Biochemist: One lysine stands out at this site, offering its charge to a binder helix and its backbone to a binder strand. It belongs to a DUF397 domain-containing protein from Actinomadura, possibly just one domain of it, and the starting design is a 92-residue minibinder.

Target: MGHRTDYLYLHSAPDLGGEELLVPEQDGCVPLSAPFVTASAVNRSHERDVHLFTDEACAGAPAVVVPRKTKLDAFGPVTVAALRFA

Starting binder: MIETRVRLVRSEADAERFFAEIRREIARRLAGEPERVREEARRAVLEDLAAIREHLRELLRERGSSAIRVEAEIAEGELQNMSISPRAAGDD

A model of the two together, with the target as the first chain:
């Protein structure tokens, strides 16, 4: 049970470039304090995929899913308003 | 001991062949373990690959037959990391 918190890393440019936003793994819908335009990401969670939403309440289908243990070098770009570790 | 595998994926069939390669390597690494451990590892890697498959399917629809570089790191009987890199047209 004791362990480090894993993070989702969102980047505003491809190949983990541009600005970086870190989101610690946590339960529930996580609204961002401001929308973040993202084009690459790495999900360091070993347990949960991350669903990225354009809706601030995580409603509807996610715009992007970042699989657990996975780096996506290029997508979107997508304006993310909220996310959920699933 | 980390094992790295890289493939260029141009189709869903390419992706499935690569996923099968990953599953075989994990199974090979766990050949000396009890059946319960091996069964759990088989289930775990299928779960790891489910969202990766969906992401690759979406990319393949968007990019047609353009290659997608997929890199997998395998360690300790599990898929440790995956990296998915679409390739720009004309890059080698």
């Amino acid at each position: 049970m004791g362990h480090r918190t894993d993070y989702l890393y969102l980047h505003s440019a491809p190949d983990l470039g541009g600005e970086e936003l870190l989101v610690p793994e946590q339960d529930g819908c996580v609204p961002l304090s401001a929308p973040f335009v993202t084009a690459s990401a790495v999900n360091r969670s070993h347990e949960r995929d991350v669903h990225l939403f354009t809706d601030e309440a995580c409603a509807g289908a996610p715009a992007v899913v970042v699989p657990r243990k996975t780096k996506l070098d290029a997508f979107g770009p997508v304006t993310v308003a909220a996310l959920r570790f699933a | 001991m980390i094992e790295t595998r890289v493939r260029l994926v141009r189709s869903e069939a390419d992706a499935e062949r690569f996923f099968a390669e990953i599953r075989r390597e994990i199974a090979r690494r766990l050949a000396g373990e009890p059946e319960r451990v091996r069964e759990e590892a088989r289930r775990a890697v299928l779960e790891d690959l489910a969202a990766i498959r969906e992401h690759l399917r979406e990319l393949l629809r968007e990019r047609g037959s353009s290659a997608i570089r997929v890199e997998a790191e395998i360690a300790e009987g599990e898929l440790q990391n995956m990296s998915i890199s679409p390739r720009a047209a004309g890059d080698d």

Structural biologist: That is target K69. All structures here are predicted, and each effect is judged by how a model rates the interface, with nothing measured in a lab. On the binder's second helix, E47 forms a salt bridge with target R68, and D48 with R68 and K69. Binder A51 and I52 rest against target P67, and H55 against target L72. The binder's third strand pairs with the target backbone, M82 with K69 and K71, and I84 with K71 and D73.

Biochemist: The first round mutates the binder with N81W+M82H. What happens?

Structural biologist: It is strongly disfavored by the calculation. Binder N81 only grazes target K69, while M82 pairs with the backbone and lies against target T70. The variant has no reliable placement. Aromatic rings may fit this stretch poorly, but neither mutation is isolated.

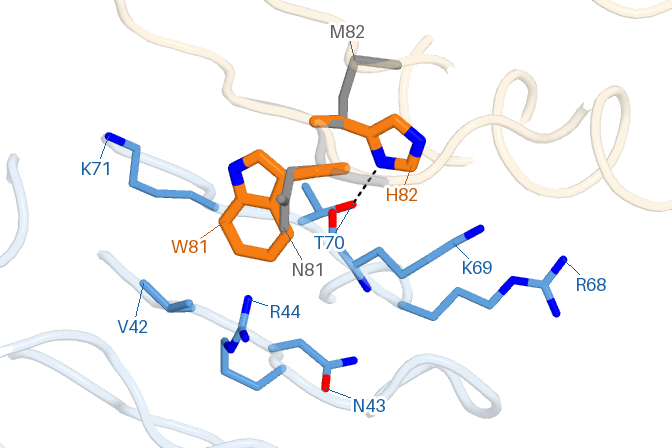
N81W+M82H near target K69, T70 and K71, with old side chains gray, new ones orange and target residues blue. In every panel, a dashed line is a polar contact in that particular model; some don't hold up in repeat predictions, and the text doesn't count them.

Biochemist: What about D48M+A51G, on the helix?

Structural biologist: Computed binding goes down sharply, and the model cannot settle on a pose. Methionine lacks the charge that pairs with target R68 and K69, while glycine removes the methyl against target P67 and tends to loosen helices. Either could contribute.

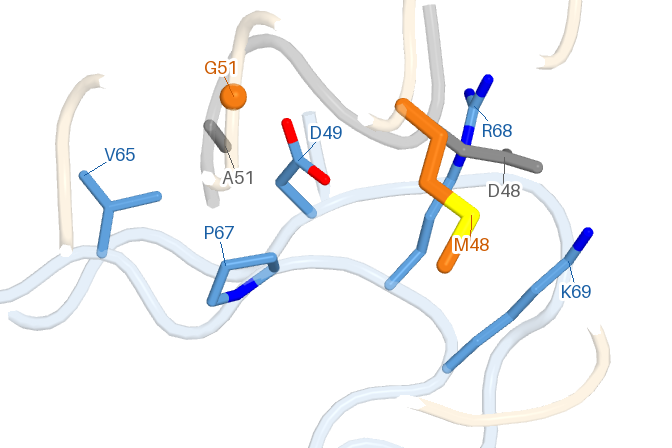
D48M+A51G, overlaid on the earlier pose, near target P67, R68 and K69.

Biochemist: How does M82W+S83E fare?

Structural biologist: It is far inferior by the score. The original residues sit against target T70 and K71, respectively. Glutamate might seem a good partner for that lysine, but no dependable complex emerges to show it. Tryptophan's bulk may disturb the strand pairing.

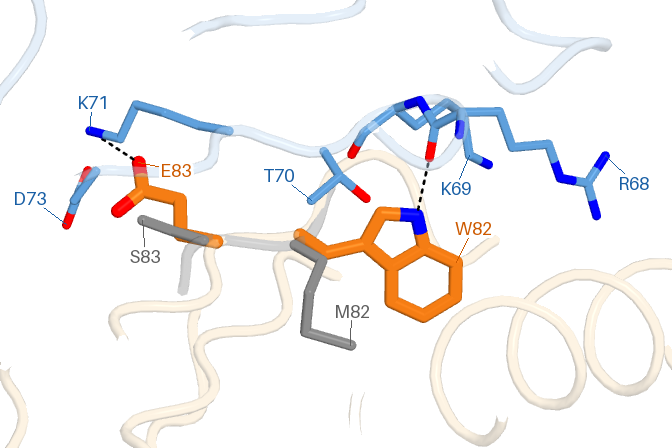
M82W+S83E beside target T70, K71 and D73.

Biochemist: And D48Y+S83H?

Structural biologist: The predicted effect is about neutral, so the starting design stays. Binder Y48 trades the salt bridges to target R68 and K69 for packing and hydrogen bonds to their backbone. H83 keeps the contact with target K71 and adds packing and a hydrogen bond with D73, while binder I52 reaches target T70. The gains may simply offset the lost charge pairing.

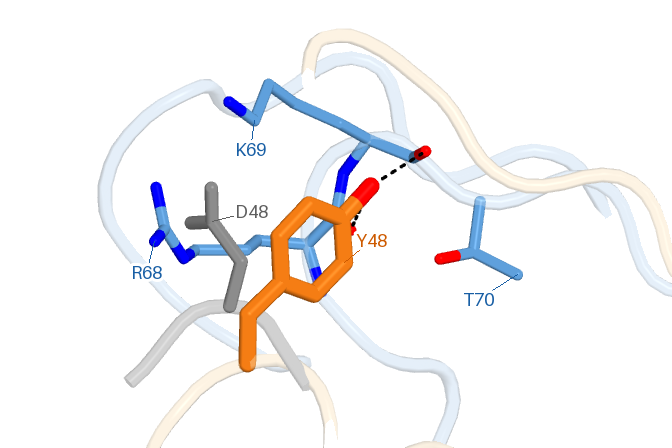
D48Y beside target R68, K69 and T70.

Biochemist: What does A44I+Q80E do?

Structural biologist: It is predicted to weaken binding greatly. Both positions are peripheral, with A44 skimming target R68 and Q80 skimming target H46 and K69. The variant's placement is uncertain, and those faint contacts do not explain the loss.

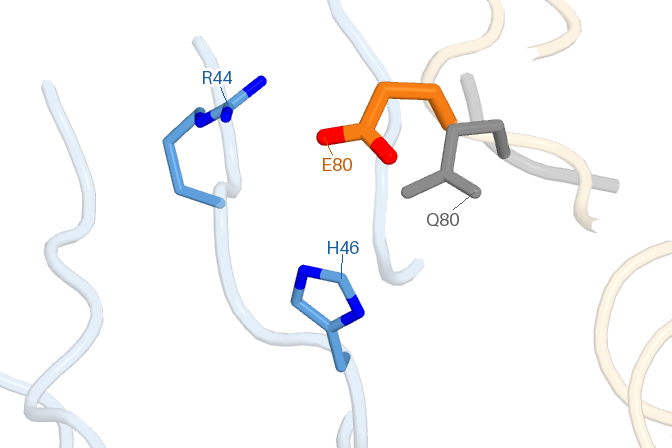
Q80E near target R44 and H46.

Biochemist: And A51L alone?

Structural biologist: The predicted effect is strongly negative. Alanine fits against the ring of target P67, whereas leucine leaves no trustworthy pose. Both are hydrophobic, so I infer that the larger, branched shape fits badly here.

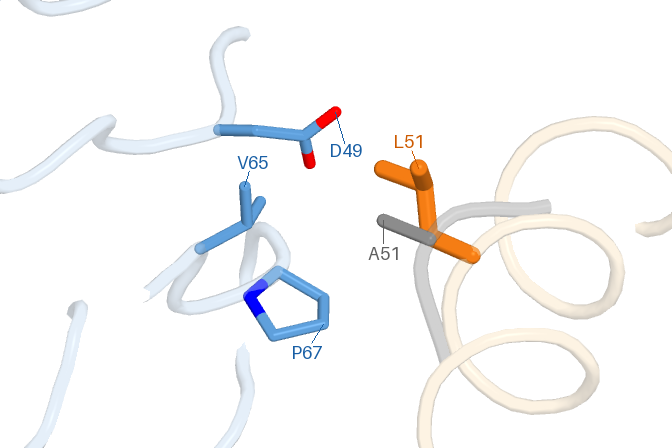
A51L near target D49, V65 and P67.

Biochemist: What comes of I2A, near the binder's amino terminus?

Structural biologist: It is favored by the calculation and gives the best design so far. Neither side chain at this loop position holds a contact with the target, and binder D48 loses its salt bridge to target R68. The contacts do not account for the gain.

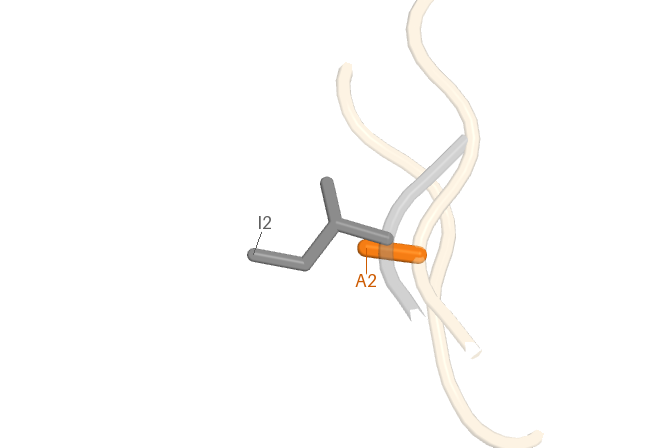
I2A, with no target residue close enough to draw.

Biochemist: With I2A carried forward, how does I52V+I84N do?

Structural biologist: Computed binding falls steeply. Binder I52 touches target P67, and I84 now lies against target T70 and L72 while pairing with the backbone. The variant has no convincing pose. Shortening one isoleucine and making the other polar probably costs nonpolar packing.

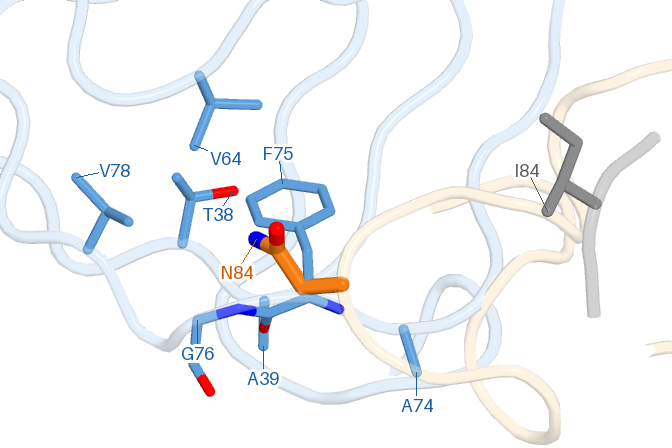
I84N, overlaid on the earlier pose, near target A74, F75 and G76.

Biochemist: What about charges at those positions, I52E+I84R?

Structural biologist: The calculation heavily disfavors them, and the binder cannot be placed with confidence. The isoleucines cover target P67 and L72, where charged groups would presumably shed water with little compensation. Their separate effects remain unknown.

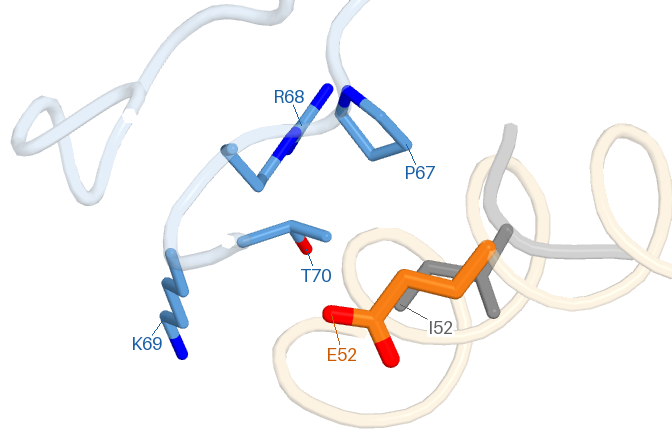
I52E, overlaid on the earlier pose, near target P67, R68 and K69.

Biochemist: And I52L+L79Y?

Structural biologist: This pair is predicted to weaken binding severely. Beforehand, I52 meets target P67 and L79 makes a backbone hydrogen bond to target K69; afterward, the arrangement is unresolved. Leucine's different branching or tyrosine's bulk could be responsible.

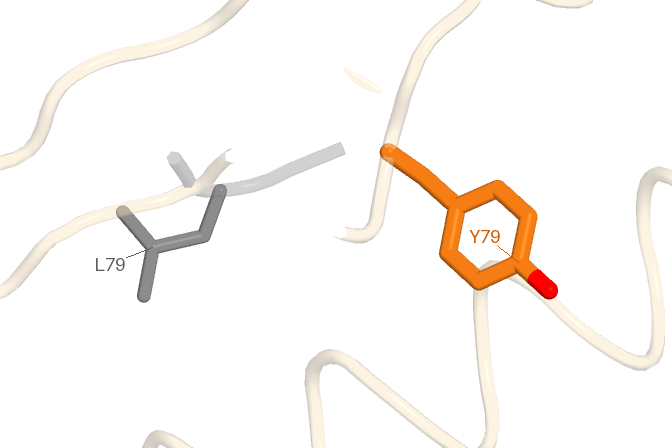
L79Y, overlaid on the earlier pose, with no target residue close enough to draw.

Biochemist: How does I84L do by itself?

Structural biologist: It is far inferior by the score. Leucine keeps the backbone bonds to target K71 and D73 and still meets L72, but loses the contact with T70. Binder E78 also loses a salt bridge to target K69, while D48 regains its bridge to target R68. Isoleucine branches next to the backbone, which suits strands and may provide the fit against T70.

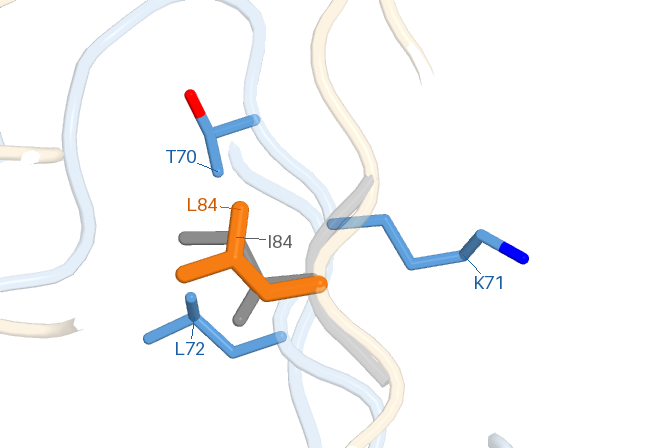
I84L beside target T70, K71 and L72.

Biochemist: What happens with Q80R?

Structural biologist: Computed binding drops a long way. Glutamine brushes target H46 and K69, and arginine brushes only K69. Again the bridge from binder E78 to target K69 disappears and that from D48 to target R68 returns. Added positive charge may be unwelcome near this basic patch, though that cannot explain the earlier loss with A44I+Q80E.

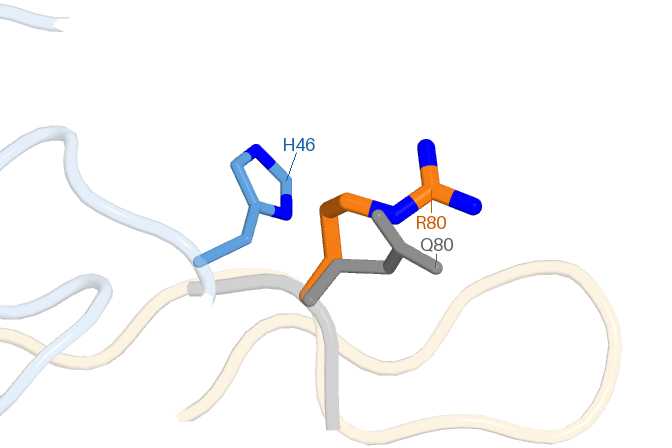
Q80R near target H46.

Biochemist: And E47R+I52Y?

Structural biologist: The predicted effect is very negative, with no credible pose. In the best design so far, binder E47 only grazes target R68, and I52 rests on target P67. Arginine could repel R68 and tyrosine could crowd the proline, but this round cannot separate them.

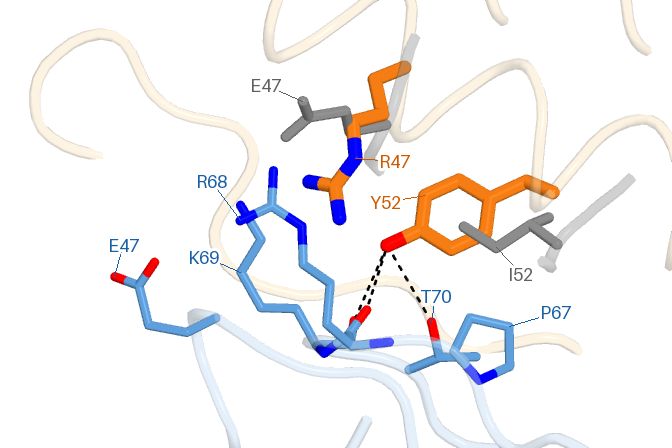
Binder E47R+I52Y near target P67, R68 and K69.

Biochemist: What does H55L change?

Structural biologist: Computed binding stays about level, so it is not kept. Leucine preserves histidine's contact with target L72 and adds P67. Binder P86 also reaches L72, and D48 regains target R68, while E78 loses its bridge to target K69. Position 55 seems not to need histidine's polarity.

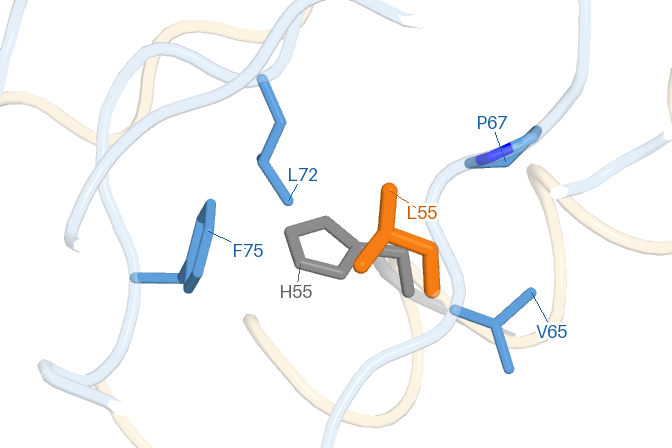
H55L near target V65, P67, L72 and F75.

Biochemist: How about H55Y+E76D?

Structural biologist: The pair is predicted to strengthen binding, and both join I2A in the best design so far. Tyrosine lies against target L72 as histidine does, while loop position 76 has no lasting target contact either way. The larger ring may cover the leucine better, but neither mutation can take the credit alone.

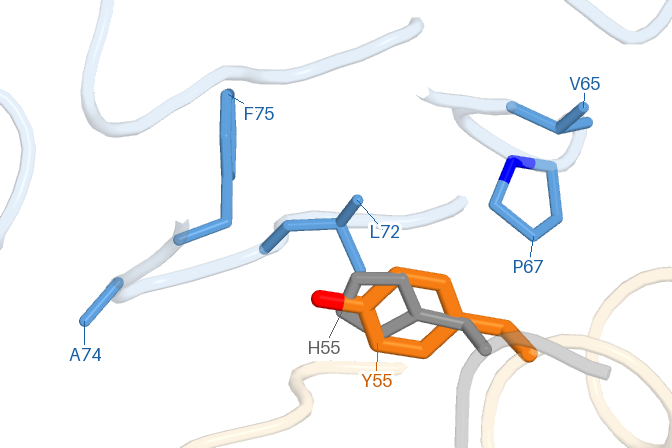
H55Y near target P67, L72 and F75.

Biochemist: On that background, what does A44I+A51E do?

Structural biologist: It is disfavored by the calculation and dropped. Position 44 shifts its glancing contact from target R68 to K69. Binder E51 keeps target P67 and reaches V65 and D49, but brings its negative charge close to that aspartate. Repulsion plausibly outweighs the extra packing, although A44I may contribute.

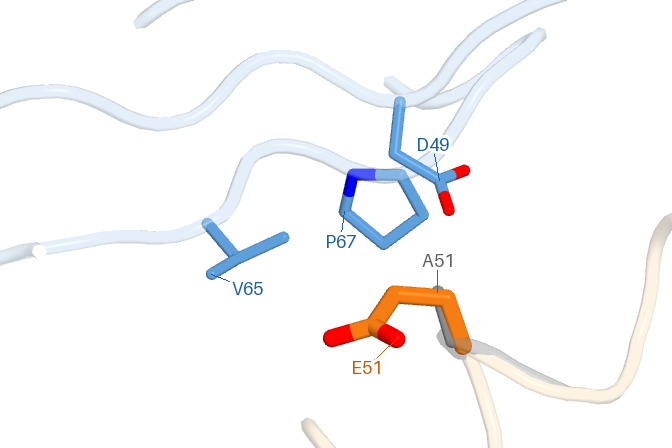
A51E beside target D49, V65 and P67.

Biochemist: And E58A+S65V?

Structural biologist: Computed binding goes up, and both are kept. Binder position 58 is on the second helix and 65 is in a loop, and neither steadily touches the target before or after. An effect on the binder's own fold is possible, but the contacts offer no explanation.

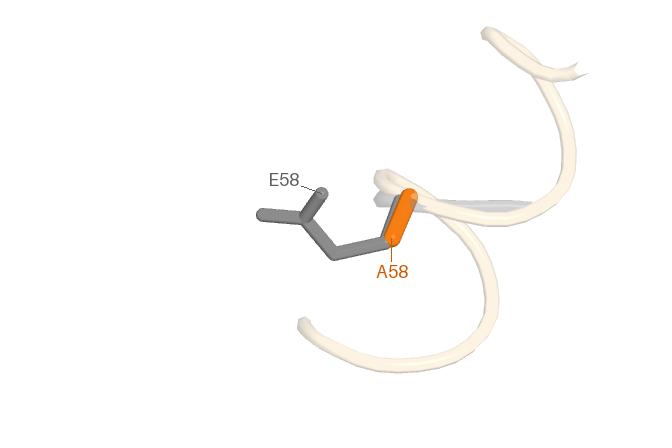
E58A, with no target residue close enough to draw.

Biochemist: Which design is best overall?

Structural biologist: The one carrying I2A+H55Y+E58A+S65V+E76D. It is far superior to the start by the score, and its interface is predicted with confidence. Of the mutated residues, only Y55 steadily contacts the target.

Final binder: MAETRVRLVRSEADAERFFAEIRREIARRLAGEPERVREEARRAVLEDLAAIREYLRALLRERGVSAIRVEAEIADGELQNMSISPRAAGDD

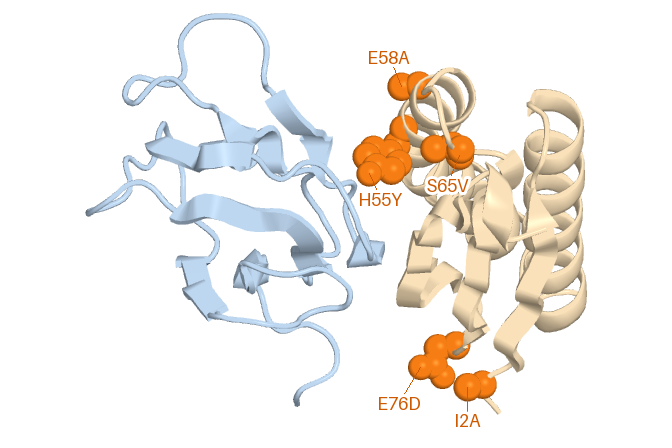
The final complex, with the target pale blue, the binder pale orange and side chains that differ from the start as orange spheres.

Biochemist: So what does this target want from a binder?

Structural biologist: The predictions favor a strand that pairs with the backbone of target K69, K71 and D73 through binder L79, M82 and I84. Isoleucine is preferred at 84, against target T70 and L72, even over leucine. Alongside it, binder S83 meets target K71, S85 hydrogen-bonds to target D73, and P86 rests on target A74.

They also favor acidic residues at binder 47, 48 and 78 facing target R68 and K69, although tyrosine at 48 is tolerated together with S83H. Target P67 is best served by a small A51 and a nonpolar I52, though every mutation at 52 comes paired with another. Position 55 accepts histidine, leucine or tyrosine against target L72, with tyrosine in the best design.

The predictions argue against leucine at 51 or 84 and arginine at 80. Less certainly, because the mutations come in pairs, they discourage aromatic rings at 82, an acid facing target D49, and polar or charged replacements for the isoleucines at 52 and 84.